Researcher: The target is a nuclear transport factor 2 family protein from Mucilaginibacter: MNSDYYQLVRDVNNAFETDDVDFLAAHVTDDVHWQVTGSEPINGKADFIKCCSDTPFKTESLKITVTNILVDGDKAAADGIIEAETLTGKAYRQSFCDIYQFENGMVRYLSTYLDTAYDHAMLGCSDTNETN

The starting binder is a nanobody, numbered sequentially along its chain: DVQLVESGGGLVHPGGSLRLSCAASGRSLSRYVMGWFRQAPGKDREFVAAISAGGRDTYYADSVQGRFTISRDNDKNSVYLQMNSLKPEDTAVYYCAAVFGVVTDFRAELFEYWGRGTQVTVSS

A model of the two together, with the target as the first chain:
């Protein structure tokens, strides 16, 4: 049971990485809910797939490295790093933590938390660079 | 083909107000951080304000904090800058910019898409 969702998390991330839209469509529920840090939530399979297909990254540049996977019943957490080249040729790198809720072997809820590197001097400040 | 087009610039007296608009086309930028930068003659482009993709978090340069307000309307693929209590040192070309993801470092080289700018002049 837990190993099955362990593998599903790996397969979902591989499907994101390789733009395997058919796999994603087969493994999210019709009423899937996807919340990403700082963005409006995405509701429903059609909008989920549209978001995945409307990638901000160059073809075949996306690399997802999954570091940890924890599974407990019908929930899972996974963290890792997303690396890519944007459509304008800039390097993109973002740490993530995903919280999954499954129903019948399919993703029903996905919460993606994106993180940035900080040092303590910048917490609560506007910035310390060229502009203020 | 992404395009950002700024409008609402002009000439205003010190203490006055202007509202800048930036309309995006070619791609929905609802998942992008949107921001405003400005460049005065002979100076480097500097950060002014930014807003998160969902509109929940806003960021301001110290020089404009409390006077400027950034907002966005994702349905119109647009971002706005309300500028109040304008000063002569606010005179610059103002640029709209966008970057994908979550960003808290607002260096200009991180931004992917740029408008052509709109002139704001604060003079008596």
């Amino acid at each position: 049971m837990n190993s099955d969702y362990y593998q599903l998390v790996r397969d979902v991330n591989n499907a994101f990485e390789t733009d395997d839209v058919d796999f994603l469509a087969a493994h999210v529920t019709d009423d899937v809910h996807w919340q990403v840090t700082g963005s409006e939530p995405i509701n429903g399979k059609a909008d989920f797939i549209k978001c995945c297909s409307d990638t901000p990254f160059k073809t075949e540049s996306l690399k997802i490295t999954v570091t940890n996977i924890l599974v407990d019943g019908d929930k899972a957490a996974a963290d890792g790093i997303i690396e890519a080249e944007t459509l304008t040729g800039k390097a993109y790198r973002q740490s993530f933590c995903d919280i999954y809720q499954f129903e019948n072997g399919m993703v029903r809820y996905l919460s993606t938390y994106l993180d940035t590197a900080y040092d303590h001097a910048m917490l609560g400040c506007s910035d310390t660079n060229e502009t203020n | 083909d992404v395009q950002l087009v700024e409008s609402g610039g002009g000439l205003v007296h010190p203490g006055g107000s202007l509202r800048l608009s930036c309309a995006a086309s070619g791609r929905s930028l609802s998942r992008y951080v949107m921001g405003w930068f400005r460049q005065a003659p002979g100076k480097d482009r500097e950060f002014v304000a930014a807003i998160s993709a969902g509109g929940r978090d806003t960021y301001y340069a110290d020089s404009v904090q409390g006077r400027f307000t950034i907002s966005r309307d994702n349905d119109k693929n647009s971002v706005y800058l309300q500028m109040n209590s304008l000063k002569p040192e606010d005179t610059a070309v103002y640029y709209c910019a966008a970057v994908f993801g979550v960003v808290t470092d607002f260096r200009a080289e991180l931004f992917e898409y740029w408008g052509r700018g709109t002139q704001v002049t604060v003079s008596s």

Modeller: All structures and binding changes here are computed predictions, with nothing measured in a lab.

Researcher: What does S52K+Y113S do?

Modeller: It is computed to be strongly unfavorable. In the parent, CDR2 Ser52 grazes target Gly38, and CDR3 Tyr113 rests against target Thr88. The variant has no reliable predicted placement. Adding a long cation or removing the aromatic ring could each be responsible.

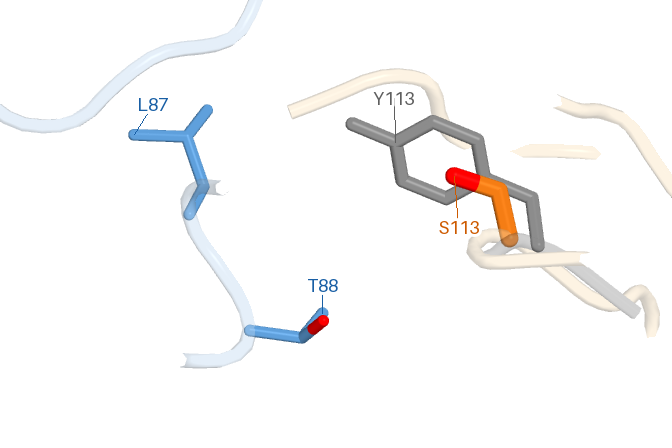
Y113S beside target Leu87 and Thr88, with the old side chain gray, the new one orange and target residues blue. Only one of the repeated predictions is pictured each time, with dashes for its possible hydrogen bonds; only those that persist from model to model count as bonds in the text.

Researcher: What about Y32K+R107K?

Modeller: This pair is also computed to be very unfavorable. CDR1 Tyr32 lightly touches target Pro56, while CDR3 Arg107 has no consistent partner. Lysine may suit a proline neighbor less than a ring does, but the variant's position is too uncertain to tell.

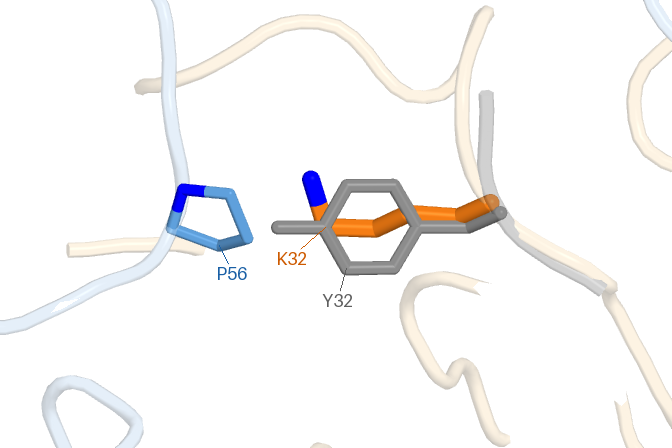
Y32K near target Pro56.

Researcher: And A53L+V99T+V102Y+L110Y?

Modeller: The computed effect is strongly unfavorable, with no dependable binding pose. Binder Ala53 lies against target Ser39 and shares a backbone hydrogen bond with target Gly38, a close approach that leucine might crowd. In CDR3, Val102 contacts target Thr37, Leu114 and Thr116, Leu110 grazes target Lys90, and Val99 has no regular contact. No mutation can be blamed individually.

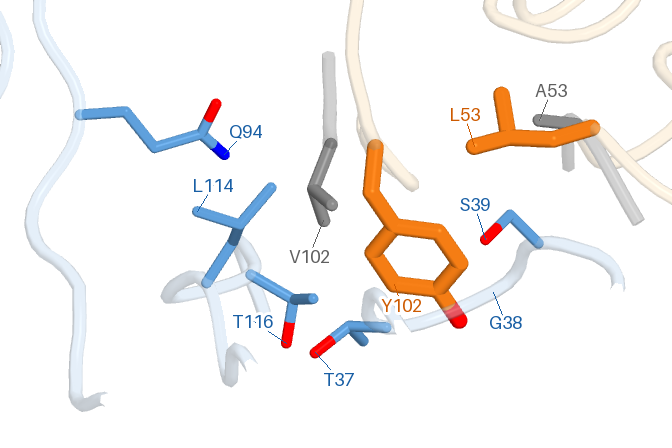
V102Y and A53L with target Thr37, Gly38, Ser39 and Leu114.

Researcher: How does G54S+F100P fare?

Modeller: It is computed to be highly unfavorable, and its placement is unresolved. The parent's Gly54 forms a backbone hydrogen bond with target Gly38, and its Phe100 sits against target Pro56, Phe57 and Tyr92. Proline would take the aromatic ring from that hydrophobic patch, while serine might strain the CDR2 backbone.

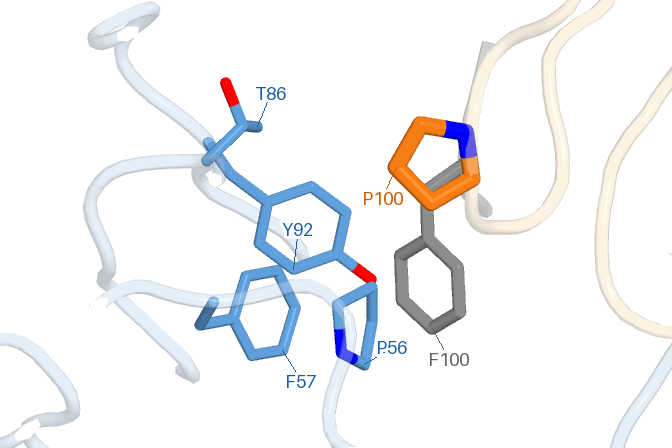
F100P beside target Pro56, Phe57 and Tyr92.

Researcher: What happens with V102L+E112D?

Modeller: The prediction is unfavorable. Leucine adds bulk where binder Val102 meets target Thr37, Leu114 and Thr116. Aspartate shortens the acid that hydrogen-bonds to target Thr86 and Thr88. Without a trustworthy pose or separate mutations, the cause stays open.

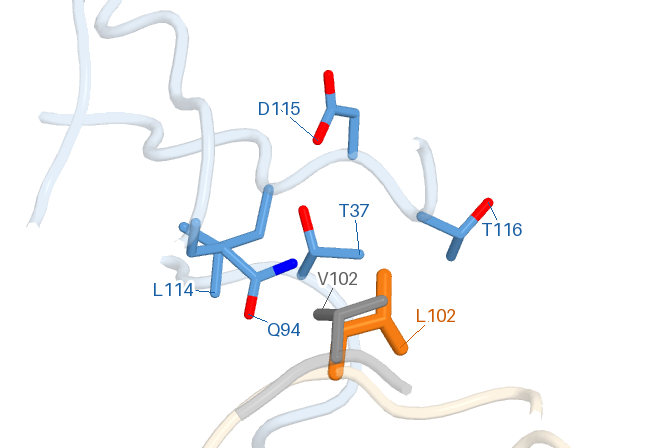
V102L among target Thr37, Leu114 and Thr116.

Researcher: And E112N alone?

Modeller: That is computed to be strongly unfavorable, leaving no clear binding arrangement. Binder Glu112 lies against target Lys90 as well as bonding to the two threonines. Asparagine is shorter and neutral, so it probably serves these hydroxyls and the nearby positive charge less well.

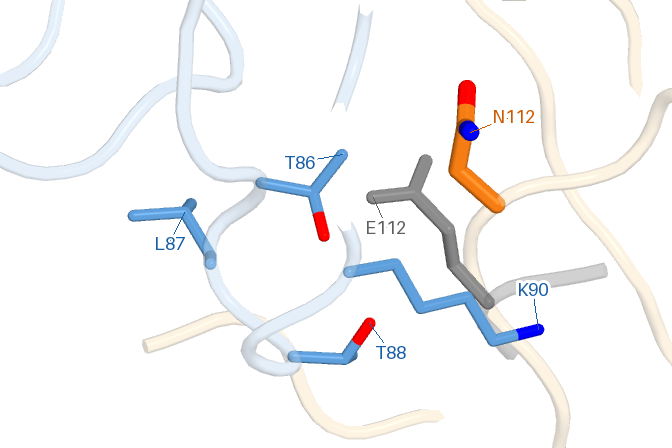
E112N beside target Thr86, Thr88 and Lys90.

Researcher: What does V102Y+L110F give?

Modeller: It is computed to be favorable and becomes the parent. Binder Tyr102 keeps valine's contacts with target Thr37 and Leu114 and reaches Gly38, while its backbone hydrogen-bonds to target Gln94 and the Ala117 backbone. Where Leu110 only grazed target Lys90, Phe110 meets target Tyr118, as binder Val99 and Val103 now do. The larger rings plausibly seat CDR3 more fully, though their contributions cannot be separated. Evidently V102Y alone does not explain the earlier four-mutation loss.

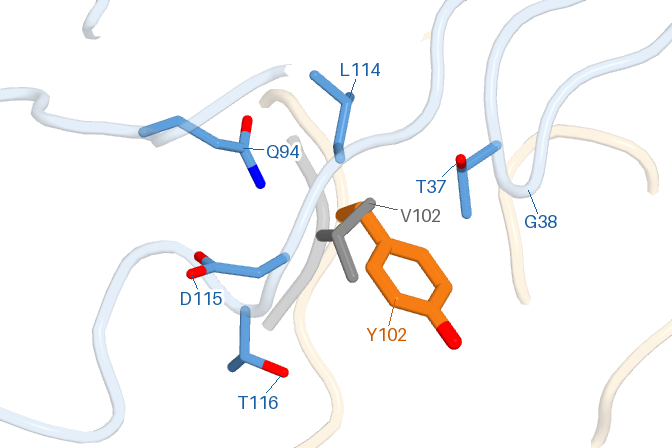
V102Y with target Thr37, Gly38, Gln94 and Leu114.

Researcher: How about S28I+Y102T+R107G+F110Y?

Modeller: This set is computed to be very unfavorable, with no credible pose. Threonine removes the binder ring lying on target Thr37, Gly38 and Leu114, and F110Y adds a hydroxyl near target Tyr118. Binder Ser28 has no steady partner and Arg107 only brushes target Leu123, although glycine could loosen CDR3.

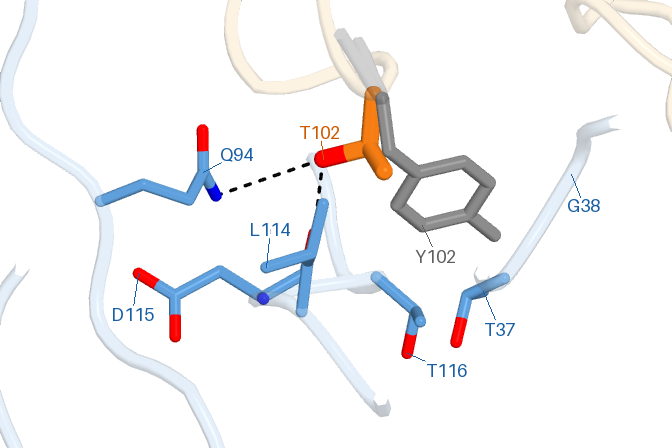
Y102T beside target Thr37, Gly38 and Leu114.

Researcher: What is the effect of Y113N?

Modeller: It is computed to be unfavorable. Binder Tyr113 leans on target Thr88, which asparagine hardly reaches, suggesting that the ring supplies useful packing. New contacts from binder Asp1 to target Leu87, and binder Arg27 to target Thr55 and Pro56, do not compensate.

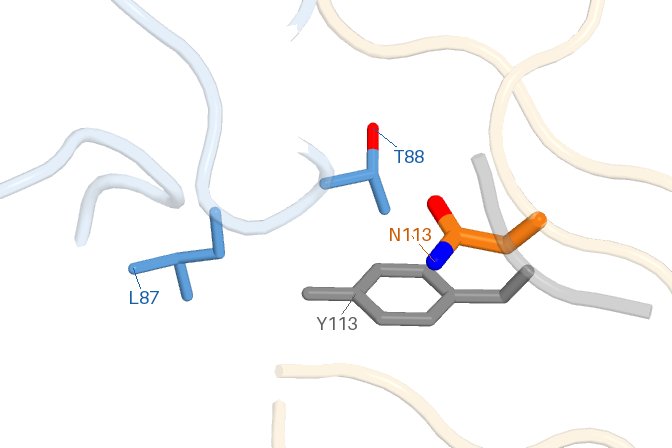
Y113N next to target Leu87 and Thr88.

Researcher: And S52D?

Modeller: This mutation is computed to be favorable and is carried forward. Binder Ser52 only skimmed target Gly38, whereas aspartate sits against it. Glycine leaves its backbone accessible, so a compact side chain slightly larger than serine may fit more closely. No salt bridge appears that would give the charge a clear role.

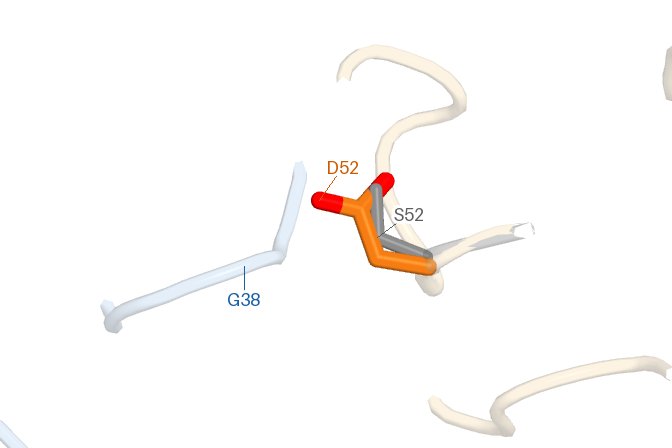
S52D beside target Gly38.

Researcher: What comes of G54F+Y113I?

Modeller: The computed result is strongly unfavorable, and the binder cannot be placed with confidence. Phenylalanine may obstruct the backbone approach of binder Gly54 to target Gly38. Isoleucine also replaces the ring resting on target Thr88, so both mutations could contribute.

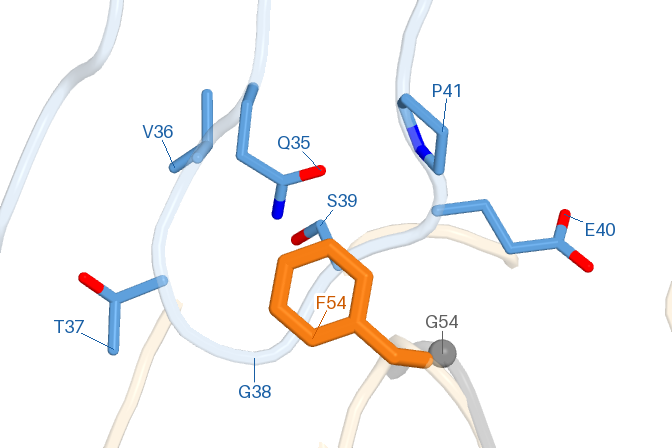
G54F, with the variant laid onto the parent's pose, near target Thr37, Gly38, Ser39 and Glu40.

Researcher: What about V99N?

Modeller: It is computed to be highly unfavorable. Binder Val99 contacts target Tyr118, but asparagine merely brushes target Lys90. Binder Val103 also loses Tyr118, and Tyr102 loses its packing with target Gly38 and Asp115. These wider losses suggest that the nonpolar, branched valine helps shape CDR3.

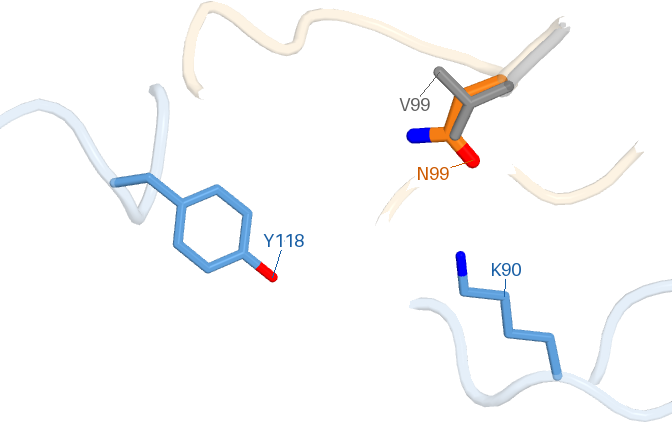
V99N with target Lys90 and Tyr118.

Researcher: How does F100D+F110W+E112Y+Y113M compare?

Modeller: Strongly unfavorable, by the prediction, with no settled pose. F100D puts a charge at the hydrophobic patch around target Phe57, and E112Y removes the acid bonding to target Thr86 and Thr88. Both are plausible costs, but the variant also replaces Phe110, which touches target Leu123 in this parent, and Tyr113 against target Thr88.

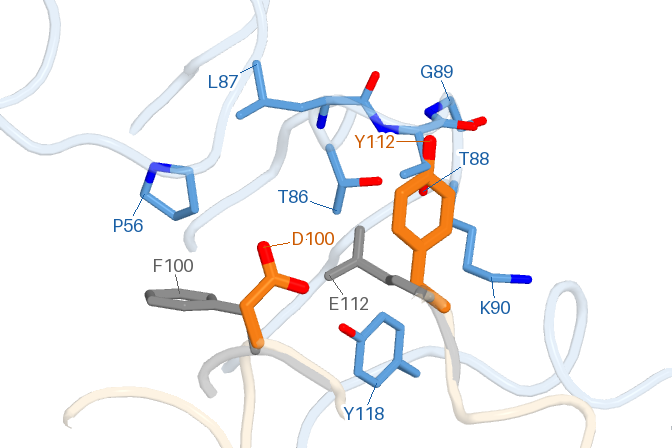
F100D and E112Y, with the variant laid onto the parent's pose, near target Pro56, Thr86, Thr88 and Lys90.

Researcher: And Y102T+E109F?

Modeller: The pair is computed to be very unfavorable, and the pose shifts. Binder Thr102 still touches target Thr37 and Leu114 and hydrogen-bonds to Gln94 and the Asp115 backbone, but lacks tyrosine's contacts with target Gly38, Thr116 and Ala117. Binder Phe109 retains the backbone bond to target Lys90. Meanwhile, binder Asp52 leaves Gly38, and Val99 and Val103 leave target Tyr118. Losing the broad ring may unseat the loop, though E109F could contribute.

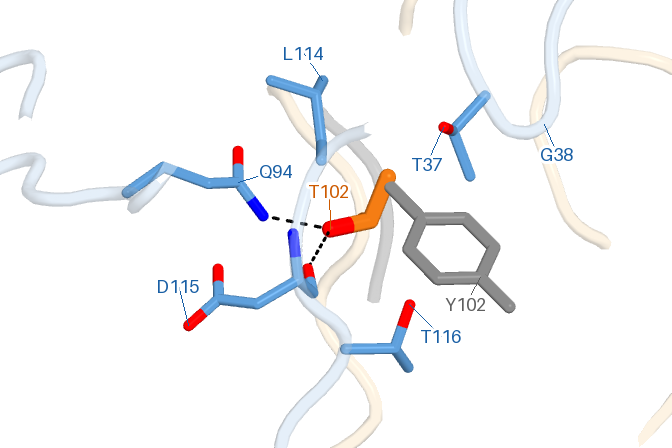
Y102T among target Thr37, Gln94, Leu114 and Asp115.

Researcher: What does S28T+A53Y+F100P+F110L do?

Modeller: It is computed to be strongly unfavorable, with no reliable new contacts to read. Proline again removes the ring facing target Pro56, Phe57 and Tyr92, tyrosine might crowd target Ser39, and leucine replaces the ring against target Leu123. Binder Ser28 has no regular contact to lose.

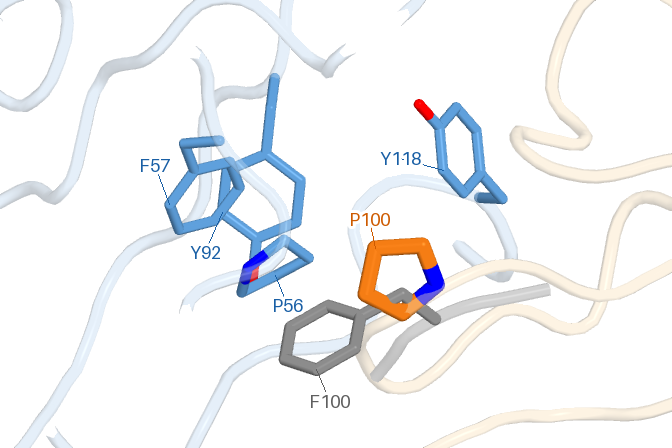
F100P with target Pro56, Phe57, Tyr92 and Tyr118.

Researcher: How about V33T+M34R+F110W+E112D?

Modeller: This variant is computed to be favorable and becomes the parent. Binder Trp110 lies against target Tyr118, whereas Phe110 touched target Leu123. Its larger ring may make up for binder Val99 and Val103 losing Tyr118. Binder Asp112 gives up packing with target Lys90 but keeps the hydrogen bonds to Thr86 and Thr88, so a shorter acid can serve here. CDR1 positions 33 and 34 have no steady target contact before or after, leaving any effect of theirs unexplained. The credit belongs to the set.

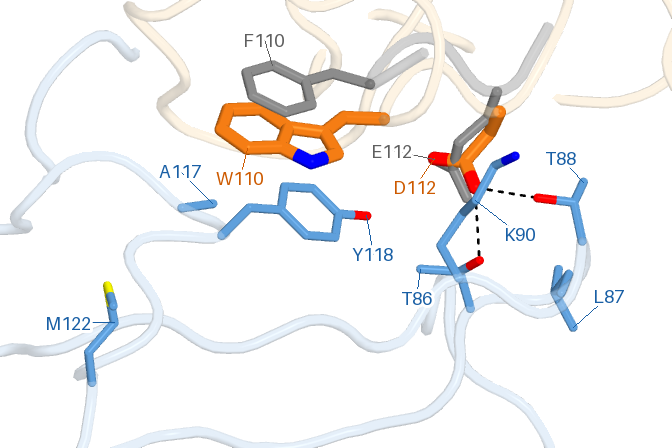
E112D and F110W beside target Thr86, Thr88, Lys90 and Tyr118.

Researcher: What happens with Y32R+D52F+T104W+D112E?

Modeller: The computed change is highly unfavorable, and the placement is uncertain. Large rings might crowd the sites where binder Asp52 meets target Gly38 and the Thr104 backbone bonds to target Thr116. Y32R also replaces the ring near target Pro56. Glutamate at binder position 112 served earlier parents, making it a less likely cause.

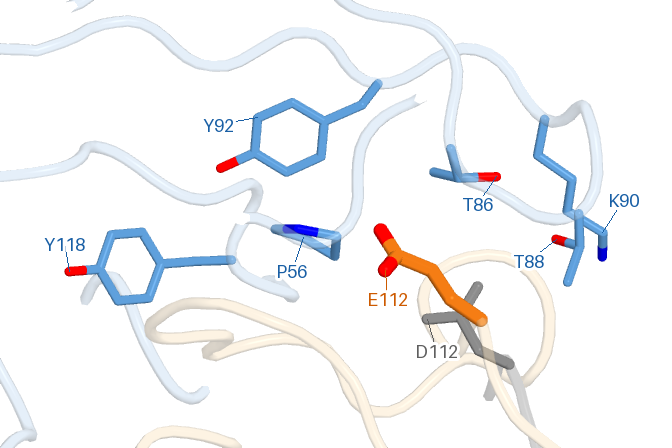
D112E near target Thr86, Thr88 and Lys90.

Researcher: And A53L+F100Y+Y102H+F111D?

Modeller: It is computed to be strongly unfavorable, without a convincing pose. Leucine adds bulk beside target Ser39, F100Y adds a hydroxyl near target Phe57, and histidine shrinks the ring spanning target Thr37 and Leu114. Binder Phe111 scarcely reaches target Lys90, but aspartate might disturb the loop's own packing. These effects cannot be separated.

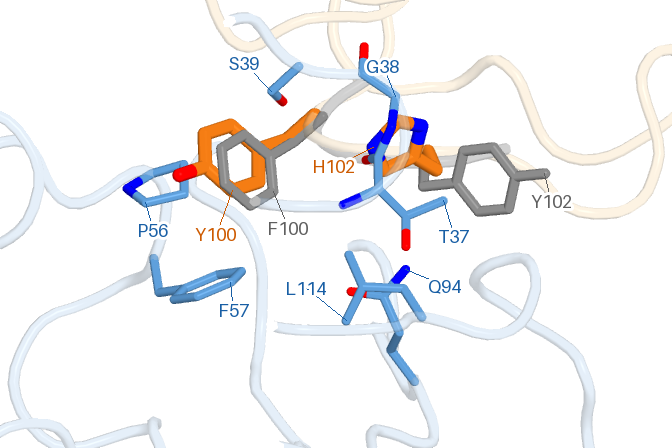
Y102H and F100Y, with the variant laid onto the parent's pose, near target Thr37, Pro56, Phe57 and Leu114.

Researcher: Which design is best overall?

Modeller: The one carrying V33T+M34R+S52D+V102Y+L110W+E112D. It has a confidently modelled interface and is computed to be far more favorable than the start: DVQLVESGGGLVHPGGSLRLSCAASGRSLSRYTRGWFRQAPGKDREFVAAIDAGGRDTYYADSVQGRFTISRDNDKNSVYLQMNSLKPEDTAVYYCAAVFGYVTDFRAEWFDYWGRGTQVTVSS

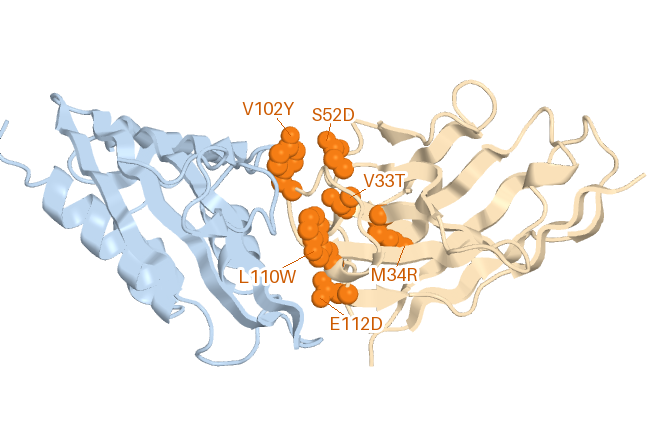
The final complex, with the target pale blue, the binder pale orange and side chains that differ from the start as orange spheres.

Researcher: What does this target want from a binder?

Modeller: The predictions favor an aromatic CDR3: Phe100 against target Pro56, Phe57 and Tyr92, Tyr102 across target Thr37, Gly38 and Leu114 to Thr116, Trp110 on target Tyr118, and Tyr113 on target Thr88. They also favor valine at binder position 99 and an acid at 112 facing target Thr86 and Thr88.

Around target Gly38, they favor a compact CDR2, with Asp52 packing and Ala53 and Gly54 making backbone hydrogen bonds. Binder Arg27 forms a salt bridge with target Asp54, and binder Arg31 bonds to the backbone of target Cys51 and Asp54, though no variant tests either arginine.

Single mutations argue against asparagine at binder positions 99, 112 and 113. The predictions also discourage bulky residues at 52 to 54, proline or aspartate at 100, and threonine at 102, but that evidence comes only from combined mutations.